Biochemist: The target is a bacterial Nudix hydrolase domain-containing protein: MPTIGAFAAIFDDERRILLVRRAYGPKNWTNPGGRMDAGESIVEAVEREAFEETGYRVAAGELIGIYSSPFKDDMVVLFESRMLGREEWSPDSEIAEARFFRRDALPPLHYRQTVRFDDAFEGRRGVVRVFDTAEAPA

The starting nanobody, numbered sequentially, is: EVQLVESGGGLVQPGGSLRLSCTASGMISSINYMGWYRQAPGNQRELAATIFSSGKTYYADSVKGRFTISRDKNTVYLQMNSLKPEDTAVYYCHLSERVSIGYHEDYWGQGTQVTVSS

Here is the predicted structure of the unmutated complex.
């Protein structure tokens, strides 16, 4: 069964994007987000994951894109998400850090992340992208 | 217009229990989540617990394991067990309404005092 990841693109007033660093696995930076839970809408999942992982209450807005990776049975759904406020938050066993990054100072990213981050920064909406492999095309 | 009516606060001894309730009335297009915040004297208002429309819950570390949030239709409850003096605060009911895509409205109750005193 393919998995669905619900992710938020959250920008501050200086157009820096909020990323989280995982406390496990490769410990890479990525958008706030995670798997949809049973009975949950995609909008609720985006908003809940942003809150859980960063403390930010957000309103999920326009769909930036759907990023389908059949080679790993996965689909990422990315919503532009407006900050409403922030609750007290601290790192835990799943999220080590949450930080805003300028576009020109993004941490190292995998190819598929670079594609969706470009879509977010360029203001693209409603894109559908398919990745047959983990790597950029030759 | 959405209105939130709270009840259940009071004075208890350490180790005691209280059950707060909050009923939402009025026209609500879509509940995003409901929850309880608290504010002790001299402190900022802080989140204690949230319940999402899916039924998923979130608890602040300071109350996890002692408080249980639940919802029945338009009423949210906070069962507070093993109360401590540091739980003393005004507790506010909160409702987030998803009005339209990208736009939420927040509603707050008047607050109910919880005092835990030896």
């Amino acid at each position: 069964m393919p998995t669905i990841g619900a992710f938020a693109a959250i920008f501050d007033d200086e157009r820096r994007i909020l990323l989280v660093r995982r406390a496990y696995g490769p410990k890479n930076w990525t958008n706030p987000g995670g798997r949809m839970d049973a009975g949950e809408s995609i909008v609720e999942a985006v908003e809940r994951e942003a809150f859980e992982e960063t403390g930010y209450r957000v309103a999920a807005g326009e769909l930036i894109g759907i990023y389908s990776s059949p080679f790993k049975d996965d689909m990422v759904v990315l919503f532009e998400s407006r900050m409403l406020g922030r609750e007290e938050w601290s790192p835990d066993s799943e999220i080590a850090e949450a930080r805003f990054f300028r576009r020109d100072a993004l941490p190292p990213l995998h190819y598929r992340q670079t594609v969706r981050f470009d879509d977010a920064f360029e203001g693209r909406r409603g894109v559908v992208r398919v990745f047959d492999t983990a790597e950029a095309p030759a | 217009e959405v209105q939130l009516v709270e009840s259940g606060g009071g004075l208890v001894q350490p180790g005691g229990s209280l059950r707060l309730s909050c009923t939402a009335s009025g026209m609500i297009s879509s509940i995003n989540y409901m929850g309880w915040y608290r504010q002790a004297p001299g402190n900022q208002r802080e989140l204690a617990a949230t319940i999402f429309s899916s039924g998923k819950t979130y608890y602040a570390d300071s109350v996890k394991g002692r408080f249980t949030i639940s919802r029945d239709k338009n009423t949210v409850y906070l069962q507070m067990n093993s109360l401590k003096p540091e739980d003393t605060a005004v507790y506010y009911c909160h409702l987030s309404e998803r009005v339209s895509i990208g736009y939420h409205e927040d509603y707050w109750g008047q607050g109910t005092q919880v005092t835990v005193s030896s």

Structural biologist: All structures and binding effects here are computational predictions, with no experimental measurements behind them.

Biochemist: What does Tyr33→Asp + Gly102→Tyr do to the nanobody?

Structural biologist: The model makes it far less likely to bind and finds no reliable pose. Originally, Tyr33 in CDR1 rests against the target's Arg57, while the backbone of Gly102 in CDR3 hydrogen-bonds to the target's Ala60 and Arg82. Losing one ring or crowding in another could each be responsible.

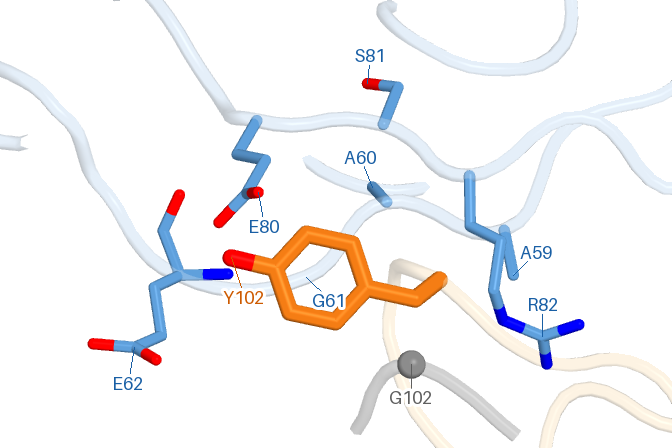
Gly102→Tyr overlaid on the earlier pose near target Ala60 and Arg82, with the old residue gray, the new orange and the target blue. The close-ups each come from a single predicted structure, whose polar contacts are dashed; the discussion ignores those that don't recur across predictions.

Biochemist: And Ser54→Tyr + Tyr58→Ser, in CDR2?

Structural biologist: Binding becomes much less likely, by the model. Ser54 normally touches the target's Glu40 and hydrogen-bonds to its Glu44, and Tyr58 covers its Phe51. No dependable placement emerges, perhaps because a compact donor and an aromatic contact go together.

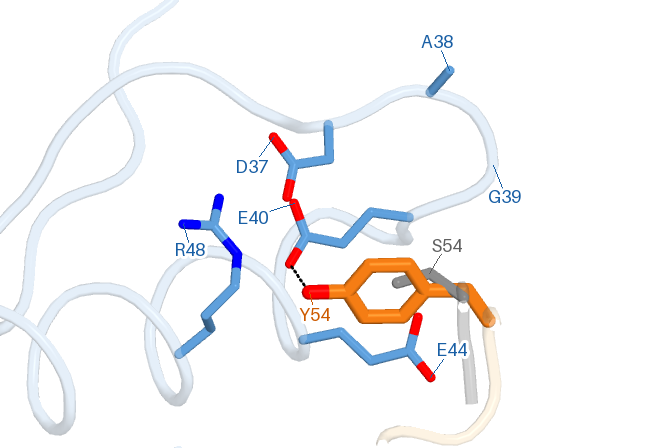
Ser54→Tyr beside target Glu40, Glu44 and Arg48.

Biochemist: How about Asn32→Asp + Ile101→Pro?

Structural biologist: It is far less likely to bind, by the model, and its position is uncertain. Asn32 hydrogen-bonds to the target's Glu47, which aspartate could repel. Ile101 lies against the target's Gly61, where proline might distort CDR3.

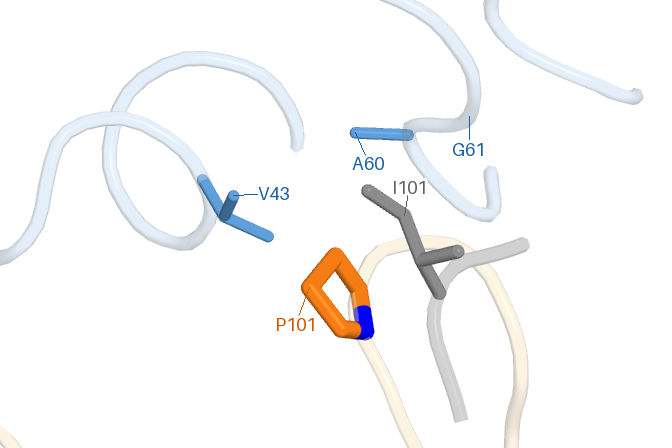
Ile101→Pro overlaid on the earlier pose near target Ala60 and Gly61.

Biochemist: What happens with Ser53→Gly + Tyr58→Phe?

Structural biologist: This mutant is more likely to bind, by the model, and becomes the best design so far. Position 53 gives up its hydrogen bond to the target's Glu44 and now only grazes it, while Phe58 keeps the ring against the target's Phe51. Neither hydroxyl seems essential, though the contacts don't explain the gain.

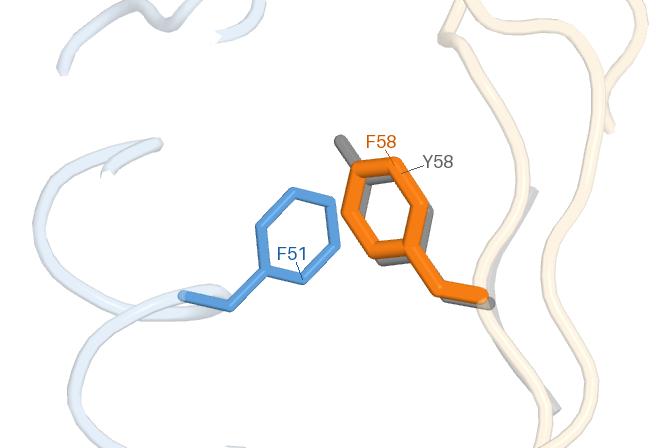
Tyr58→Phe next to target Phe51.

Biochemist: With those carried forward, what of Tyr33→Ser + Ile101→Arg?

Structural biologist: The model rates it much less likely to bind and cannot place it convincingly. Serine removes the ring from the target's Arg57, and arginine puts a long, charged chain where isoleucine meets the target's Gly61. Either could be costly.

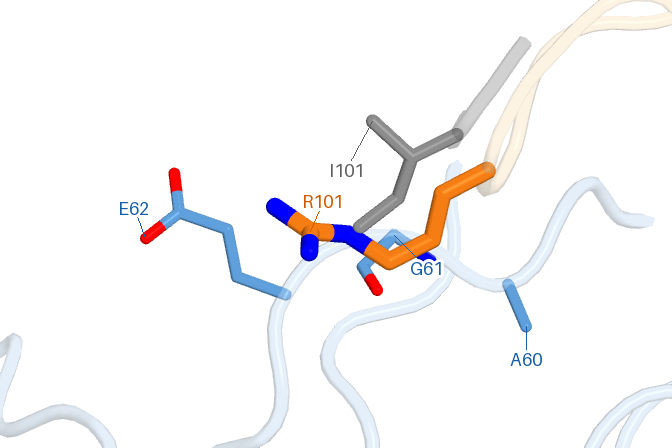
Ile101→Arg overlaid on the earlier pose near target Gly61 and Glu62.

Biochemist: And Phe52→Leu + Gly53→Pro?

Structural biologist: That is far less likely to bind, by the model, with no trustworthy pose. Phe52 lies across Glu44 and Arg48 on a target helix. Leucine lacks its flat face, and proline at 53 may restrict the CDR2 turn beside that helix.

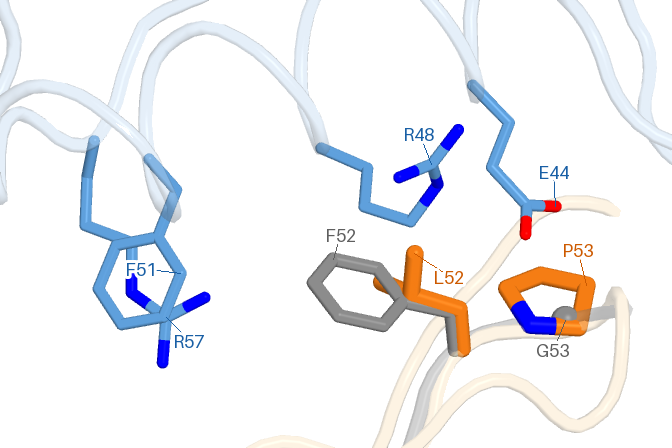
Phe52→Leu + Gly53→Pro overlaid on the earlier pose near target Glu44 and Arg48.

Biochemist: What about Thr50→Pro + Gly102→Pro?

Structural biologist: By the model, binding is much less likely. Position 50 trades a hydrogen bond with the target's Arg57 for contact with its Phe51. Pro102 still bonds to the target's Arg82 but loses the backbone link to Ala60, which fits proline's lack of an amide hydrogen. The nanobody's His104 also loses its bond to the target's Glu47.

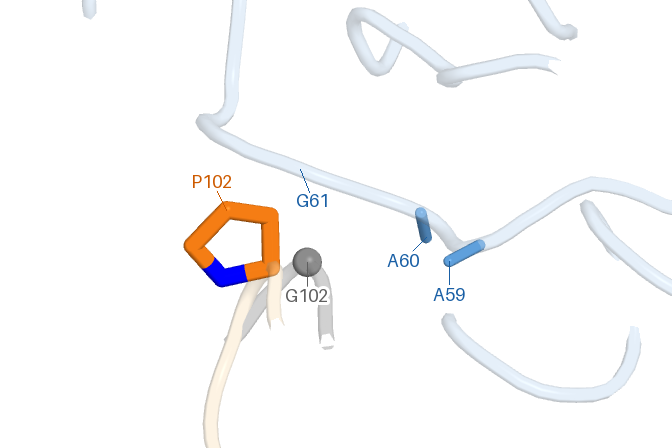
Gly102→Pro beside target Ala59, Ala60 and Gly61.

Biochemist: How does Ser54→Arg + Phe58→Tyr fare?

Structural biologist: It comes out far less likely to bind, by the model. Arg54 forms a salt bridge with the target's Glu44 and bonds to its Gly39 backbone, but serine's hydrogen bonds to Glu44 disappear, as does the nanobody's Thr50 bond to the target's Arg57. Tyr58 still meets the target's Phe51. Since the starting design has that tyrosine, I suspect arginine's bulk more.

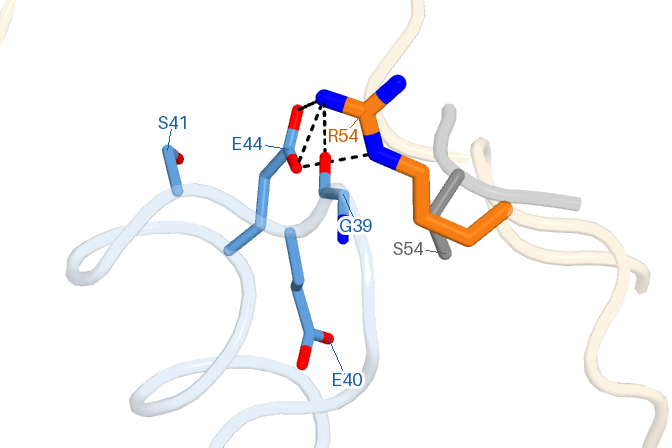
Ser54→Arg beside target Gly39, Glu40 and Glu44.

Biochemist: And Phe58→Leu + Gly102→Met?

Structural biologist: The model finds it much less likely to bind. Leu58 touches the target's Phe51 and Glu52. Met102 reaches the target's Gly61 and keeps the Arg82 bond, but lets go of Ala60. The nanobody's framework residues Tyr37 and Leu47 lose their bond and packing, respectively, with the target's Glu87, suggesting a wider shift.

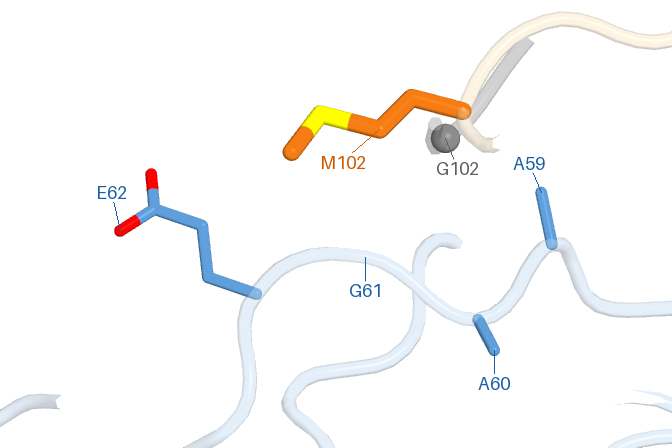
Gly102→Met near target Ala60, Gly61 and Glu62.

Biochemist: What follows from Phe52→Asn + His104→Phe?

Structural biologist: Binding is far less likely, by the model, and no credible complex forms. Asparagine takes the ring off the target's helix. His104, in CDR3, normally nestles against the target's Ala59 and Leu84 while hydrogen-bonding to its Glu47, a bond phenylalanine cannot make.

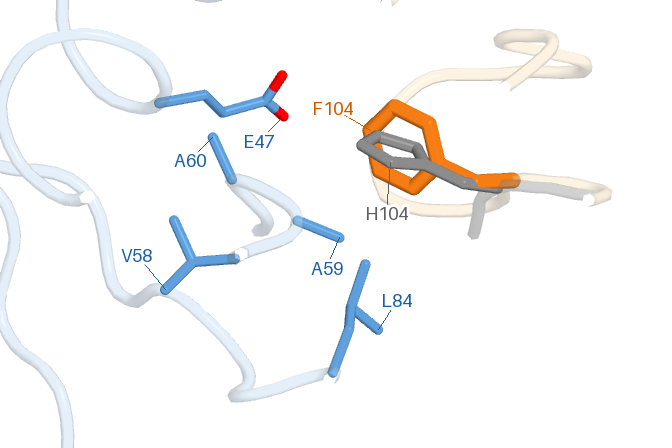
His104→Phe overlaid on the earlier pose near target Glu47, Ala59 and Leu84.

Biochemist: What about Asn32→Lys + Gly102→Gln?

Structural biologist: This one is much less likely to bind, by the model. Asn32 by now only brushes the target's Glu47, whereas lysine forms a salt bridge with it and bonds to the target's Val58 backbone. But Gln102 loses glycine's backbone bonds, and His104 loses its hold on the target's Glu47 and Ala59. The new charge pair apparently cannot offset a loosened CDR3.

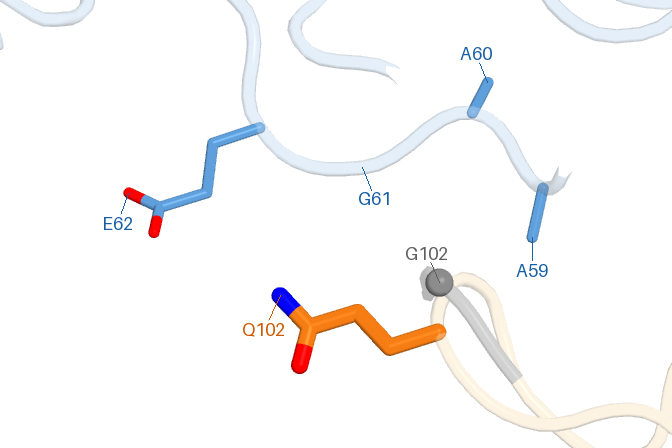
Gly102→Gln near target Ala60, Gly61 and Glu62.

Biochemist: And Asn32→Ala + Ile101→Phe?

Structural biologist: By the model it is more likely to bind, making it the best design so far. Ala32, like asparagine, hardly reaches the target's Glu47, and Phe101 takes over the contact with its Gly61. Elsewhere, the nanobody's Gly53 gains a backbone hydrogen bond to the target's Glu44, and Tyr103 settles against the target's Arg82. A flat ring may suit the exposed backbone at a glycine, but either change could deserve the credit.

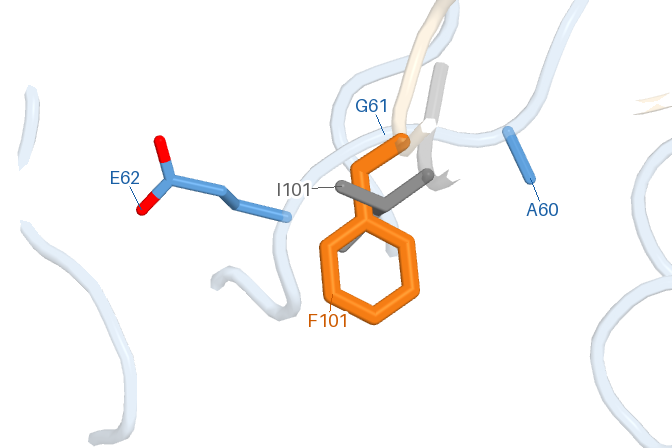
Ile101→Phe beside target Ala60, Gly61 and Glu62.

Biochemist: Building on that, what does Tyr33→Glu + His104→Ile do?

Structural biologist: It leaves the nanobody far less likely to bind, by the model. Glu33 makes a salt bridge with the target's Arg57, but Thr50 loses its bond to that arginine. Ile104 keeps contact with the target's Ala59 and Leu84 without bonding to Glu47. Charge and hydrophobic bulk seem poor substitutes for this pair of rings.

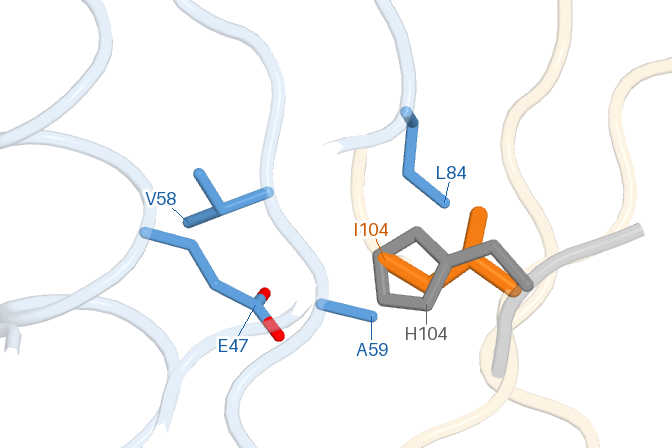
His104→Ile among target Glu47, Ala59 and Leu84.

Biochemist: And Tyr33→Phe + Phe58→Leu?

Structural biologist: The model makes it less likely to bind. Phe33 still leans on the target's Arg57, and Leu58 touches its Phe51, Glu52 and Trp89. As in the earlier Leu58 mutant, Thr50 loses the target's Arg57 and Leu47 moves from the target's Glu87 to Trp89. That recurrence suggests leucine reseats this side of the interface.

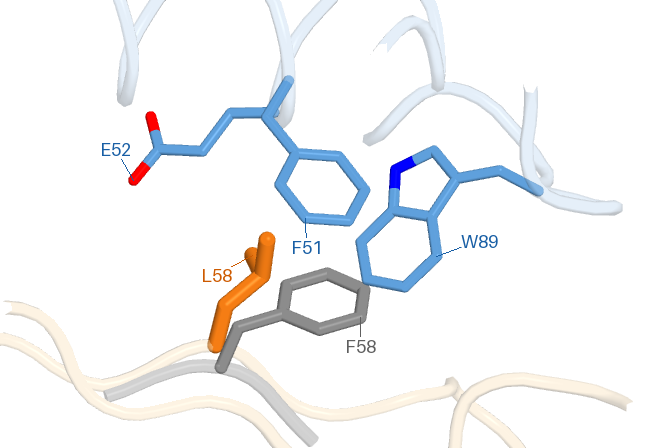
Phe58→Leu among target Phe51, Glu52 and Trp89.

Biochemist: What about Tyr33→Asp + Tyr103→Ser?

Structural biologist: It is much less likely to bind, by the model, and has no well-defined pose. Both tyrosines lie against target arginines, Tyr33 on Arg57 and Tyr103 on Arg82. Short polar side chains probably cannot replace those broad surfaces.

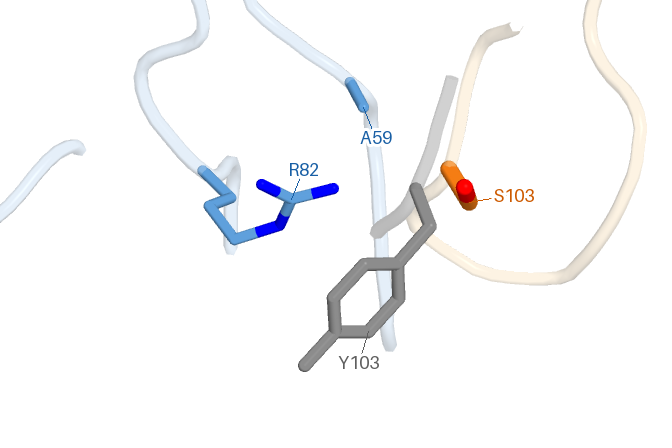
Tyr103→Ser near target Ala59 and Arg82.

Biochemist: How does Ala32→Gly + Arg98→Ile turn out?

Structural biologist: Less likely to bind, by the model. Gly32 still just skims the target's Glu47. Arg98, in CDR3, contacts the target's Val43 and forms a salt bridge with Glu47, whereas isoleucine merely touches that glutamate. Tyr33 picks up contacts nearby, but Thr50 and Gly53 lose their hydrogen bonds. The missing charge is a plausible cause, though glycine may also loosen CDR1.

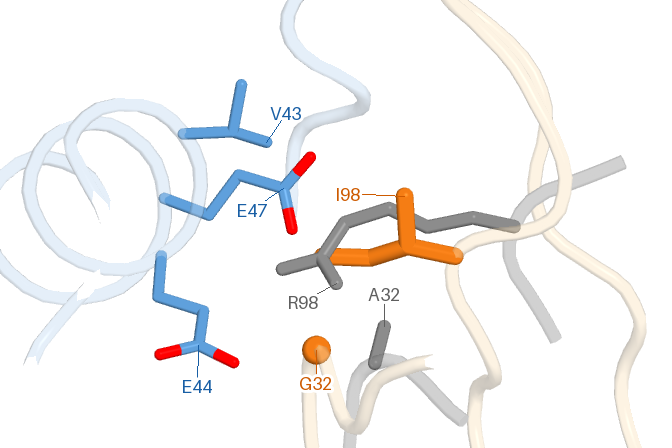
Ala32→Gly + Arg98→Ile near target Val43, Glu44 and Glu47.

Biochemist: And Lys56→Ala + His104→Tyr?

Structural biologist: The model judges it far less likely to bind and settles on no firm pose. Lys56, in CDR2, forms a salt bridge with the target's Asp37, despite sitting near its like-charged Arg48. Alanine removes that bridge, and tyrosine may be too long for histidine's niche.

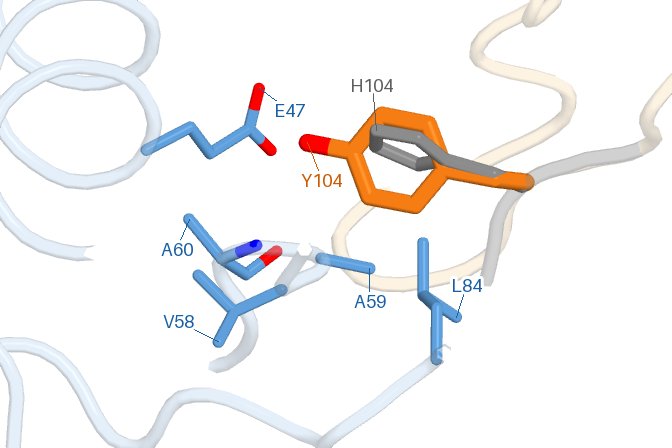
His104→Tyr overlaid on the earlier pose near target Glu47, Ala59 and Leu84.

Biochemist: Which design is best overall?

Structural biologist: The one carrying Asn32→Ala + Ser53→Gly + Tyr58→Phe + Ile101→Phe. By the model it is far more likely to bind than the start, and its interface is predicted with confidence. Its sequence is: EVQLVESGGGLVQPGGSLRLSCTASGMISSIAYMGWYRQAPGNQRELAATIFGSGKTFYADSVKGRFTISRDKNTVYLQMNSLKPEDTAVYYCHLSERVSFGYHEDYWGQGTQVTVSS

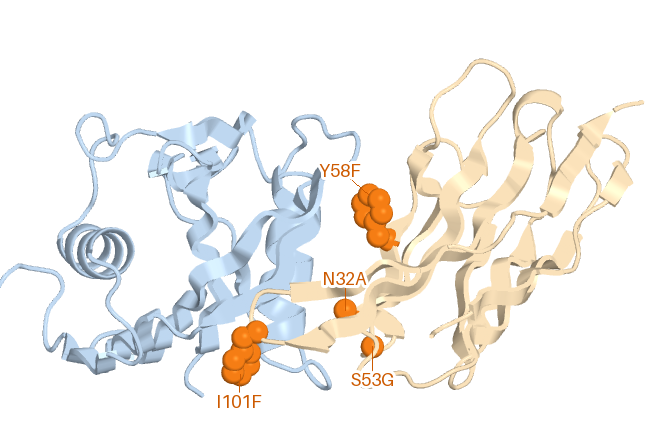
The final complex, with the target pale blue, the nanobody pale orange and the changed side chains as orange spheres.

Biochemist: So what does this target want from a binder?

Structural biologist: The predictions favor aromatic rings at nanobody positions 33, 52, 58, 101 and 103, facing the target's Arg57, Arg48, Phe51, Gly61 and Arg82, respectively. They favor small residues at 32 and 53, and glycine at 102, whose backbone pairs with the target's Ala60.

The target's acidic residues are met by the nanobody's Ser54 at Glu44, Lys56 at Asp37, Arg98 and His104 at Glu47, and Tyr37 at Glu87. Thr50 bonds to the target's Arg57, a link that many poorer mutants lose.

The predictions discourage prolines in these loops, bulk at 54 or 102, stripping away the rings, and replacing His104. New salt bridges do not rescue mutants that lose existing hydrogen bonds. Because every mutant pairs two changes, each preference remains an inference.